The target is the excreted virulence factor EspC (type VII ESX diderm) from Actinoplanes.

Target sequence: MNDQRLRLDPDDTLEGSRSLTAAGEDLTARRNHAGAEIAAATAASPWGRDEYGRSFERQYHPVEQQVLDAWRLIAAHVTDLGEAVAQSVHDNLATDADNAGRLRLHRSRS

Starting nanobody, numbered sequentially along the chain: QVQLVESGGGLVQPGGSLRLSCAASGFTLGRSLMNWYRQVPGQGLEWVTSINSQGTTDYADSVKGRFTVSRDNPKSTVSLQMNSLKPEDTGVYYCMATRFGGGYYEHWGQGTQVTVSS

Predicted starting complex, target first:
């Protein structure tokens, strides 16, 4: 008799894993969208193309890159969490099957 | 090895339609965020659209309502239906796959030329 407090529902858990993975992918797509809008706005040279405008752009560009890089890393982390959940389900199912040939091949991700 | 090959580009009159295709190999398409970008001569790459592993789409404002992205995971293809084409849509269109898992990876195709000319 399985104890329900200790048992994962593999189908519900795998569905949650896919939703989390999709959320990470959506964060990436939204970064691509926002990045395109920012690129379009900056291509119009809103600060001017003279030395004053170039000076501002030099200071602005590193900050923009830092924000876009942090966004990319957060989105990738969310996607990796979804994959880690799926790996845990597969590891649990392999252990329950009592299959010696299915040793820790899938436990390389914590 | 990962490979993306675009096809379906060509010359079309304003108001016309084209359907681009991206054939993927060397990875599982159904677990990737798939993207289309375009290169307009003399400008940087412009993001056009993305479709996630669940089929959710997003579009640049300049193409929303005119372009439709879709994926066929069993055939390992992604398609871009382009309707009501304008001269501003002229460029080289690239398929790009974003892969995750221990990092962040982008895989790019070689591109296909779309020319919209009156």
């Amino acid at each position: 008799m399985n104890d329900q407090r200790l048992r994962l529902d593999p189908d519900d858990t795998l569905e949650g894993s896919r939703s989390l993975t999709a959320a990470g992918e959506d964060l990436t797509a939204r970064r691509n969208h926002a990045g395109a809008e920012i690129a379009a706005a900056t291509a119009a040279s809103p600060w001017g193309r003279d030395e004053y405008g170039r000076s501002f752009e030099r200071q602005y560009h590193p900050v923009e890159q830092q924000v876009l890089d942090a966004w990319r890393l957060i989105a990738a982390h969310v996607t990796d969490l979804g994959e880690a959940v799926a790996q845990s389900v597969h590891d649990n199912l392999a252990t329950d099957a009592d299959n010696a040939g299915r040793l820790r091949l899938h436990r390389s991700r914590s | 090895q990962v490979q993306l090959v675009e096809s379906g580009g060509g010359l079309v009159q304003p108001g016309g339609s084209l359907r681009l295709s991206c054939a993927a190999s060397g990875f599982t398409l159904g677990r990737s965020l798939m993207n289309w970008y375009r290169q307009v001569p003399g400008q940087g790459l412009e993001w056009v659209t993305s479709i996630n592993s669940q089929g959710t789409t997003d579009y640049a404002d300049s193409v929303k309502g005119r372009f439709t992205v879709s994926r066929d995971n069993p055939k390992s293809t992604v398609s871009l239906q382009m309707n009501s084409l304008k001269p501003e849509d002229t460029g080289v269109y690239y398929c790009m796959a974003t892969r995750f898992g221990g990092g962040y990876y982008e895989h790019w195709g070689q591109g296909t030329q779309v020319t919209v000319s009156s």

All structures and binding effects described here are computed predictions, not measurements.

## Design 1

Problem: Hypothetically, would Q54F/D58T make the starting nanobody worse or better at binding?

Solution: Better, as predicted. In CDR2, Gln54 rests against the target's Ala22, while Phe54 also covers Arg18 and Thr21. Asp58 hydrogen-bonds to target His33, whereas Thr58 only grazes Ala29. Elsewhere, binder Leu33 leaves target Glu25, and binder Asp61 no longer sits near the like-charged target Glu37. Broader packing or reduced repulsion may help, but neither edit can be credited alone. This design becomes the parent.

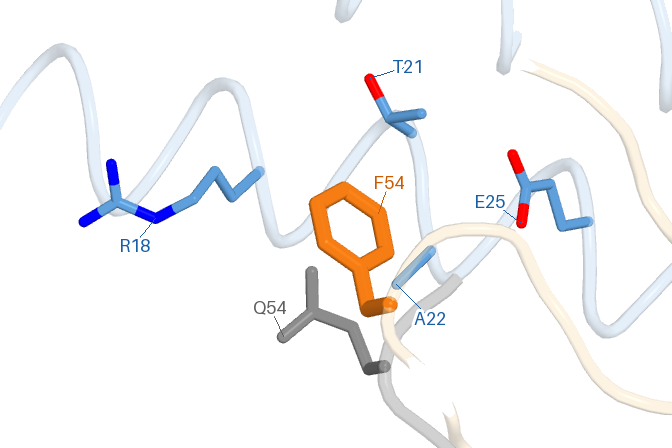
Q54F beside target Arg18, Thr21 and Ala22, with the old side chain gray, the new one orange and target residues blue. Each close-up shows one of several predicted models, with close polar atoms joined by dashes; only those that persist from model to model count as bonds in the text.

## Design 2

Problem: True or false: S53H/T98Y would boost affinity for the target.

Solution: False; predicted affinity falls sharply. The parent's Ser53 hydrogen-bonds to target Glu25, including through its backbone, and Thr98 in CDR3 brushes target Thr28 and Asn32. The variant has no reliable pose. Either ring could be too bulky for its site.

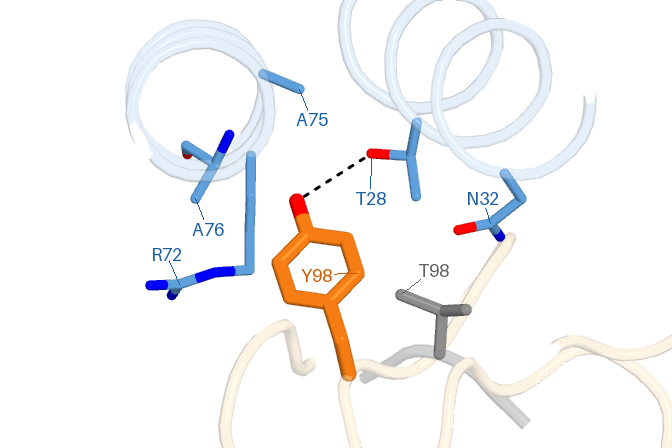
T98Y near target Thr28, Asn32 and Arg72.

## Design 3

Problem: Could you assess whether R31E/Y104K makes a better or a worse binder?

Solution: A much worse binder is predicted, with no dependable placement. The parent's Arg31, in CDR1, lies just within reach of target Glu83, and its Tyr104 leans on target Arg72. Each edit could bring like charges together.

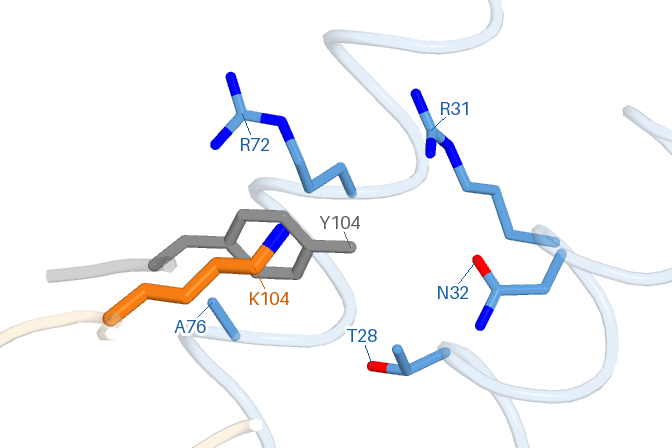
Y104K near target Arg31, Arg72 and Ala76.

## Design 4

Problem: Would N52T/F54Y be a gain or a loss for binding?

Solution: A large predicted loss. Thr52 meets target Glu25 as Asn52 does, but Tyr54 keeps only Ala22, giving up Arg18 and Thr21. Binder Leu33 loses target Ala29, and binder Asp61 again approaches target Glu37. Either edit may shift the binder into a poorer fit.

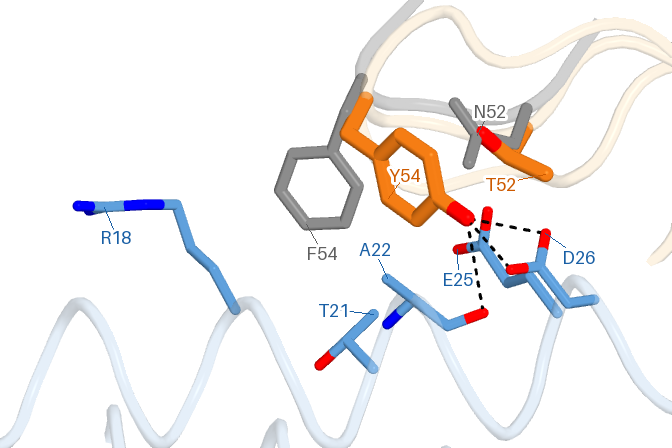
N52T/F54Y near target Arg18, Ala22 and Glu25.

## Design 5

Problem: Might the L29F/T58A variant be expected to bind more poorly?

Solution: Yes, far poorer binding is expected, and its pose is uncertain. The parent's Leu29 has no lasting target contact, and Thr58 only skims target Ala29. These contacts do not explain so large a drop.

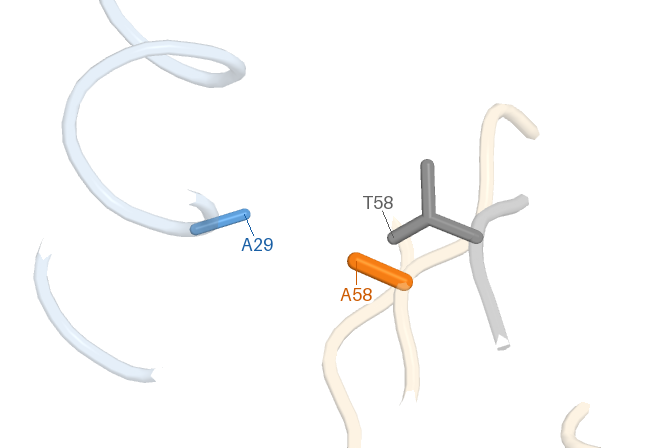
T58A beside target Ala29.

## Design 6

Problem: Is S53T/Y104I predicted to improve on the parent?

Solution: No, it is a large step backward. Thr53 keeps Ser53's hydrogen bonds to target Glu25 and also packs against it. Ile104 meets target Arg72, as Tyr104 does, and adds Ala76. Contacts are preserved or gained, so they leave the decline unexplained.

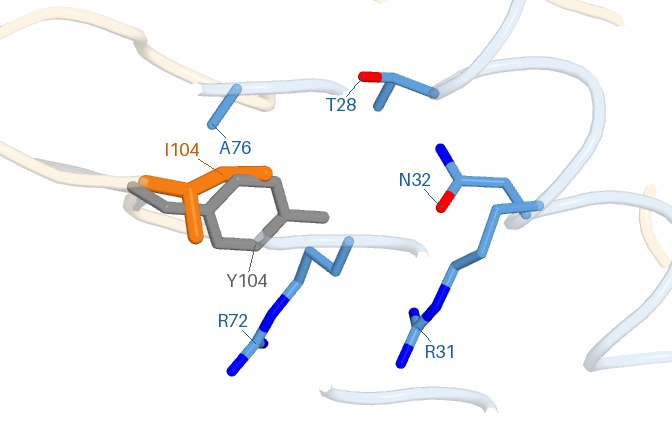
Y104I near target Arg72 and Ala76.

## Design 7

Problem: Would N35R, hypothetically, worsen or improve binding?

Solution: It worsens predicted binding greatly, leaving no trustworthy pose. Asn35 in CDR1 hydrogen-bonds to target Asn32. Long, charged arginine probably cannot fit where this short amide does, and here the edit acts alone.

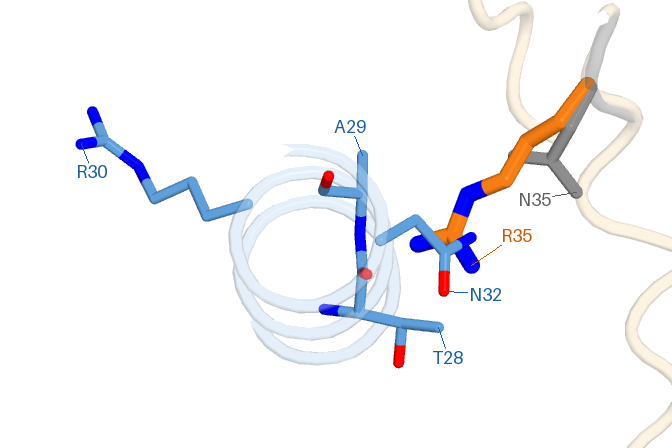
N35R laid onto the parent's pose, near target Thr28, Ala29 and Asn32.

## Design 8

Problem: True or false: S50Q/E106Q would raise affinity.

Solution: False; computed affinity drops steeply, and no clear binding mode emerges. The parent's Ser50 grazes target Ala29, and its Glu106 grazes target Arg31. Gln50 may crowd the helix, while Gln106 may forfeit a weak charge attraction.

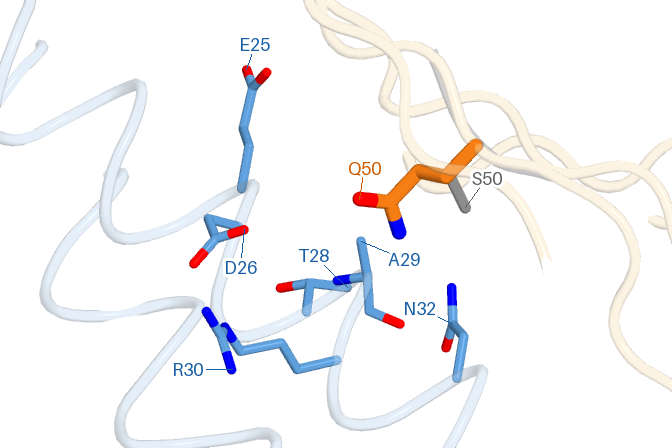
S50Q laid onto the parent's pose, near target Ala29 and Asn32.

## Design 9

Problem: Does L33F/F100T turn the parent into a better or a worse binder?

Solution: A far worse one in the model, which cannot place it reliably. Binder Leu33 packs against target Thr28 and Ala29, while Phe100 in CDR3 spans target Glu25, Thr28, Ala76 and Thr79. Phe33 may overfill its space, and small Thr100 is unlikely to cover the ring's patch.

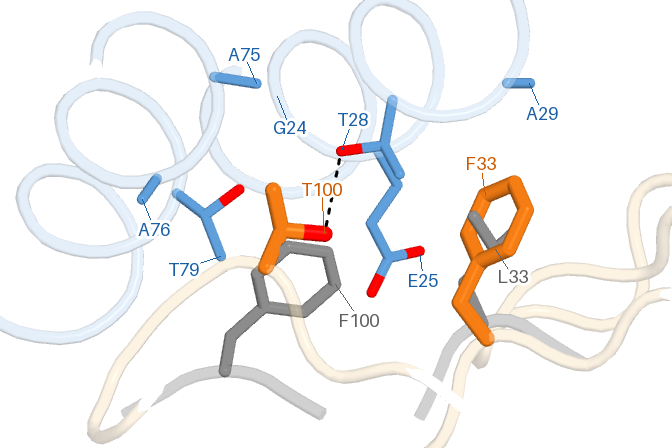
L33F/F100T near target Thr28, Ala29, Ala76 and Thr79.

## Design 10

Problem: Would M96S/F100Y bring a gain or a loss in binding?

Solution: A heavy loss is predicted, with the pose unresolved. The parent's Met96 lightly contacts target Asn32, and its Phe100 nestles against two target helices. Tyrosine's hydroxyl may be hard to bury there, or serine may remove support that Met96 gives the loop.

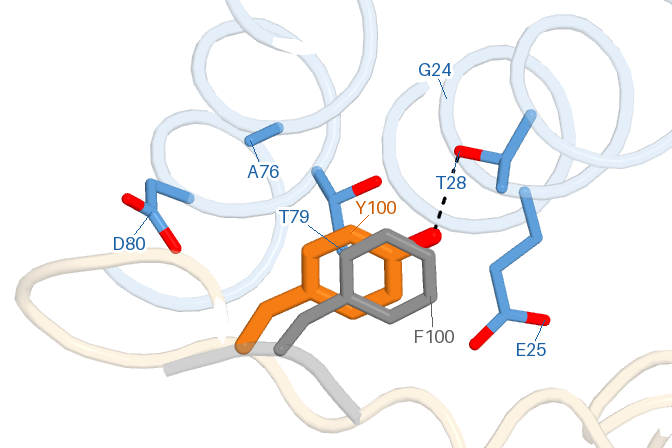
F100Y near target Thr28, Ala76 and Thr79.

## Design 11

Problem: Should S50T/S53G be expected to weaken binding?

Solution: Yes, much weaker binding is expected, without a convincing pose. The parent's Ser50 sits at the edge of target Ala29, where threonine adds a branch. Gly53 lacks the hydroxyl that Ser53 offers target Glu25 and may also loosen CDR2.

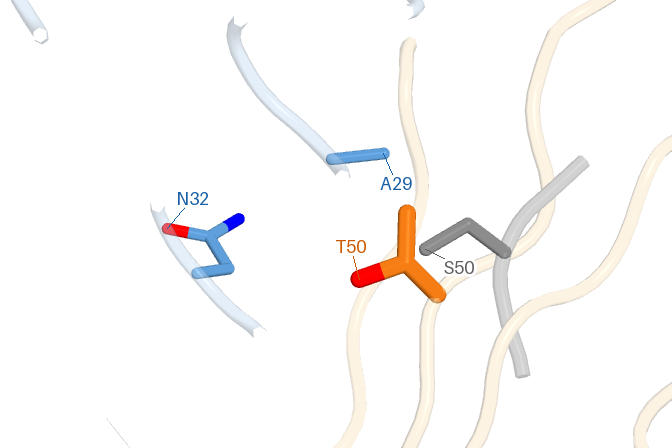
S50T near target Ala29 and Asn32.

## Design 12

Problem: Is the S53T/F54Y variant a predicted improvement on the parent?

Solution: No, it is a major setback, with no settled position on the target. The parent's Ser53 bonds to target Glu25, and Phe54 covers target Arg18, Thr21 and Ala22. Both edits appear in earlier poor pairs, so the added methyl and hydroxyl are both suspect, though neither is isolated.

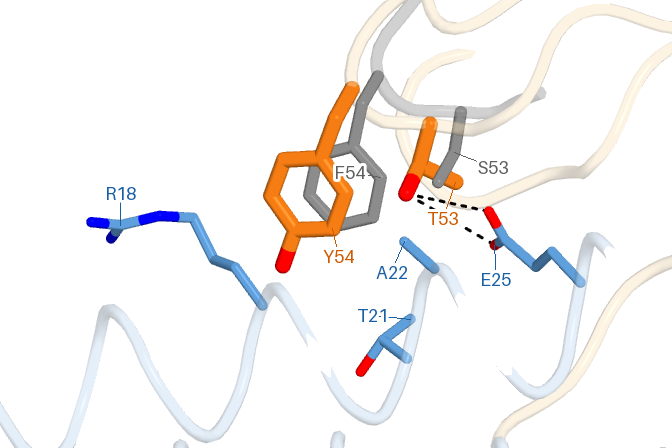
S53T/F54Y near target Arg18, Ala22 and Glu25.

## Design 13

Problem: Hypothetically, would T98N make binding worse or better?

Solution: Better, according to the prediction. Thr98 only brushes target Thr28 and Asn32, whereas Asn98 packs against Thr28 and hydrogen-bonds to Asn32. The amide seems to reach a polar partner without adding much bulk. T98N is carried forward in the new parent.

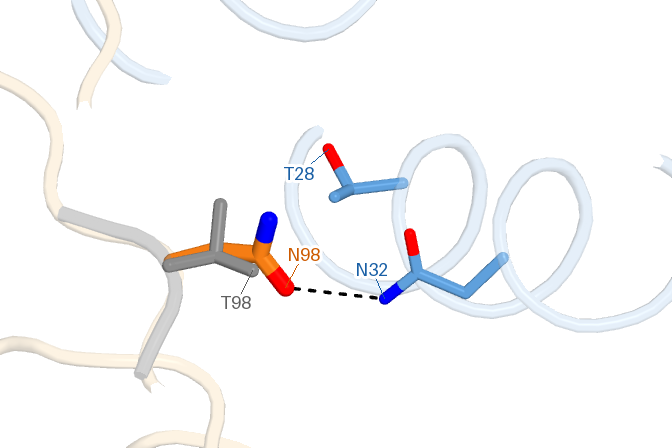
T98N beside target Thr28 and Asn32.

## Design 14

Problem: True or false: R31K/N52Y would increase affinity.

Solution: False; predicted affinity goes down. This parent's Arg31 forms a salt bridge with target Glu83, which Lys31 does not hold. Tyr52 keeps Asn52's contact with target Glu25, adds Asp26 and Ala29, and hydrogen-bonds to Asp26. However, binder Phe54 loses target Arg18 and Thr21, and binder Phe100 loses target Ala76. The losses apparently outweigh the local gains.

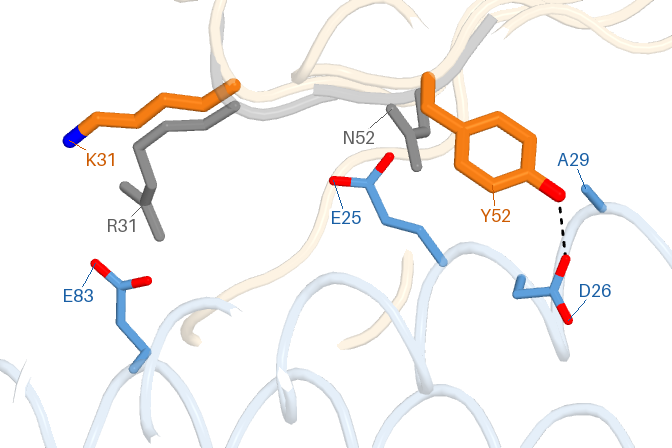
R31K/N52Y near target Glu25, Asp26, Ala29 and Glu83.

## Design 15

Problem: Could you judge whether F54L gives a better or a worse binder?

Solution: Neither; predicted binding stays comparable. Leu54 retains target Arg18 and Ala22 but loses Thr21. Meanwhile, binder Leu33 regains target Glu25, and binder Asn52 hydrogen-bonds to target Asp26. An aromatic ring appears dispensable here, though the parent keeps Phe54.

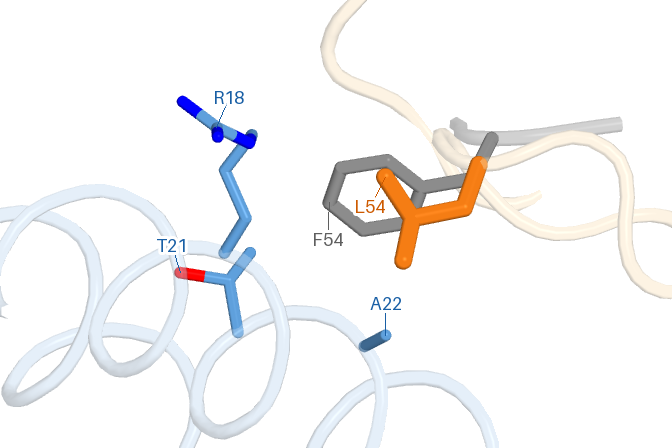
F54L beside target Arg18, Thr21 and Ala22.

## Design 16

Problem: Would F54Q/R99E be a gain or a loss for binding?

Solution: Neither one, as modelled. Gln54 trades the ring's packing for glancing contacts with target Arg18, Ala22 and Glu25. Binder position 99 has no steady contact before or after. Unless Glu99 compensates, Phe54's packing contributes little. The parent is unchanged.

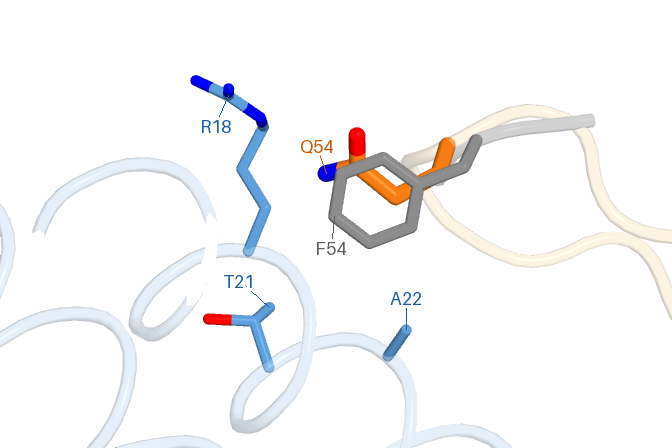
F54Q beside target Arg18, Thr21 and Ala22.

## Design 17

Problem: Might R99E alone be expected to give poorer binding?

Solution: No; predicted binding is similar, and the edit is not kept. Neither Arg99 nor Glu99 in CDR3 steadily engages the target, which probably explains why the charge reversal is tolerated. Compensation in design 16 now seems unlikely, hinting that D58T matters in design 1.

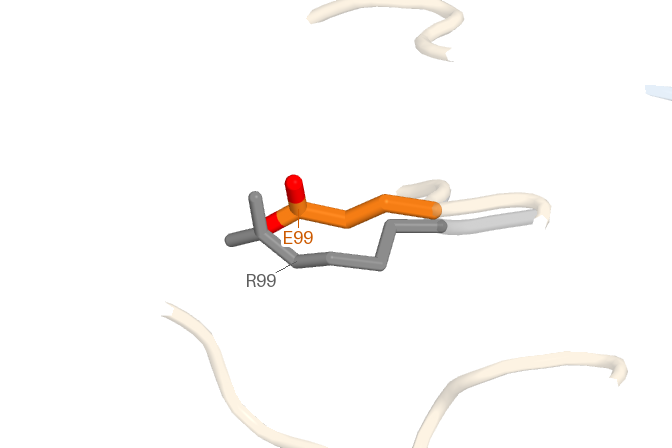
R99E, with no target residue close enough to draw.

## Design 18

Problem: Is G101S predicted to be an improvement on the parent?

Solution: No, it is roughly equal. Gly101's backbone hydrogen-bonds to target Asp80, while Ser101 makes no persistent contact. That bond appears expendable. The parent keeps glycine.

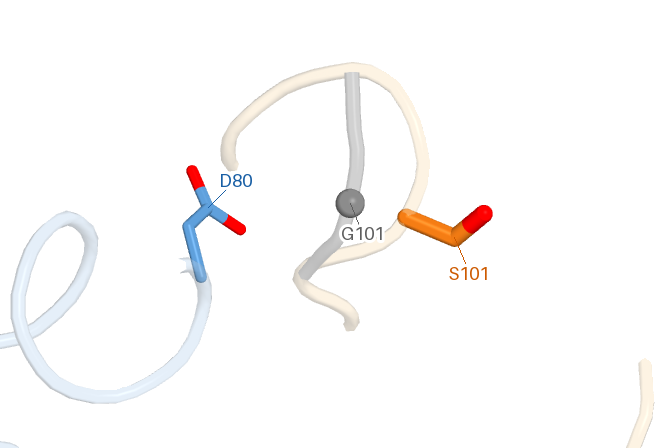
G101S near target Asp80.

## What the predictions favor

The best design overall is design 13, carrying Q54F/D58T/T98N. It is predicted to bind far better than the starting nanobody, with moderate confidence in its interface.

Final sequence: QVQLVESGGGLVQPGGSLRLSCAASGFTLGRSLMNWYRQVPGQGLEWVTSINSFGTTTYADSVKGRFTVSRDNPKSTVSLQMNSLKPEDTGVYYCMANRFGGGYYEHWGQGTQVTVSS

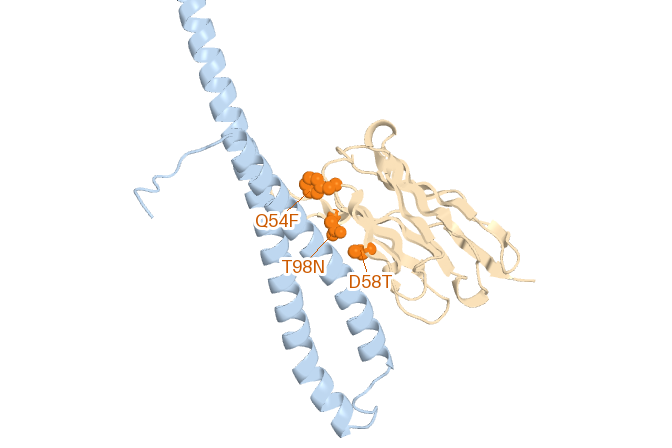
The final complex, with the target pale blue, the binder pale orange and side chains that differ from the start as orange spheres.

The predictions favor compact polar side chains along the target's helical face. Binder Asn35 and Asn98 both hydrogen-bond to target Asn32, and single edits support both choices. Binder Ser53 and Asn52 engage target Glu25, while binder Arg31 supplies a positive charge opposite target Glu83.

Hydrophobic and aromatic groups complete the modelled interface: binder Leu33 on target Thr28 and Ala29, Phe100 on Thr28, Ala76 and Thr79, Tyr104 on Arg72, and framework Trp47 on Asn32 and His33. Binder position 54 accepts phenylalanine, leucine or glutamine, and positions 99 and 101 tolerate the substitutions tried.

The clearest thing to avoid is arginine at binder position 35. The predictions also discourage replacing Ser53 or Phe100, enlarging Ser50, putting tyrosine at 54 or 98, and placing like charges face to face, although that evidence comes from paired edits. Extra contacts alone do not ensure better predicted binding.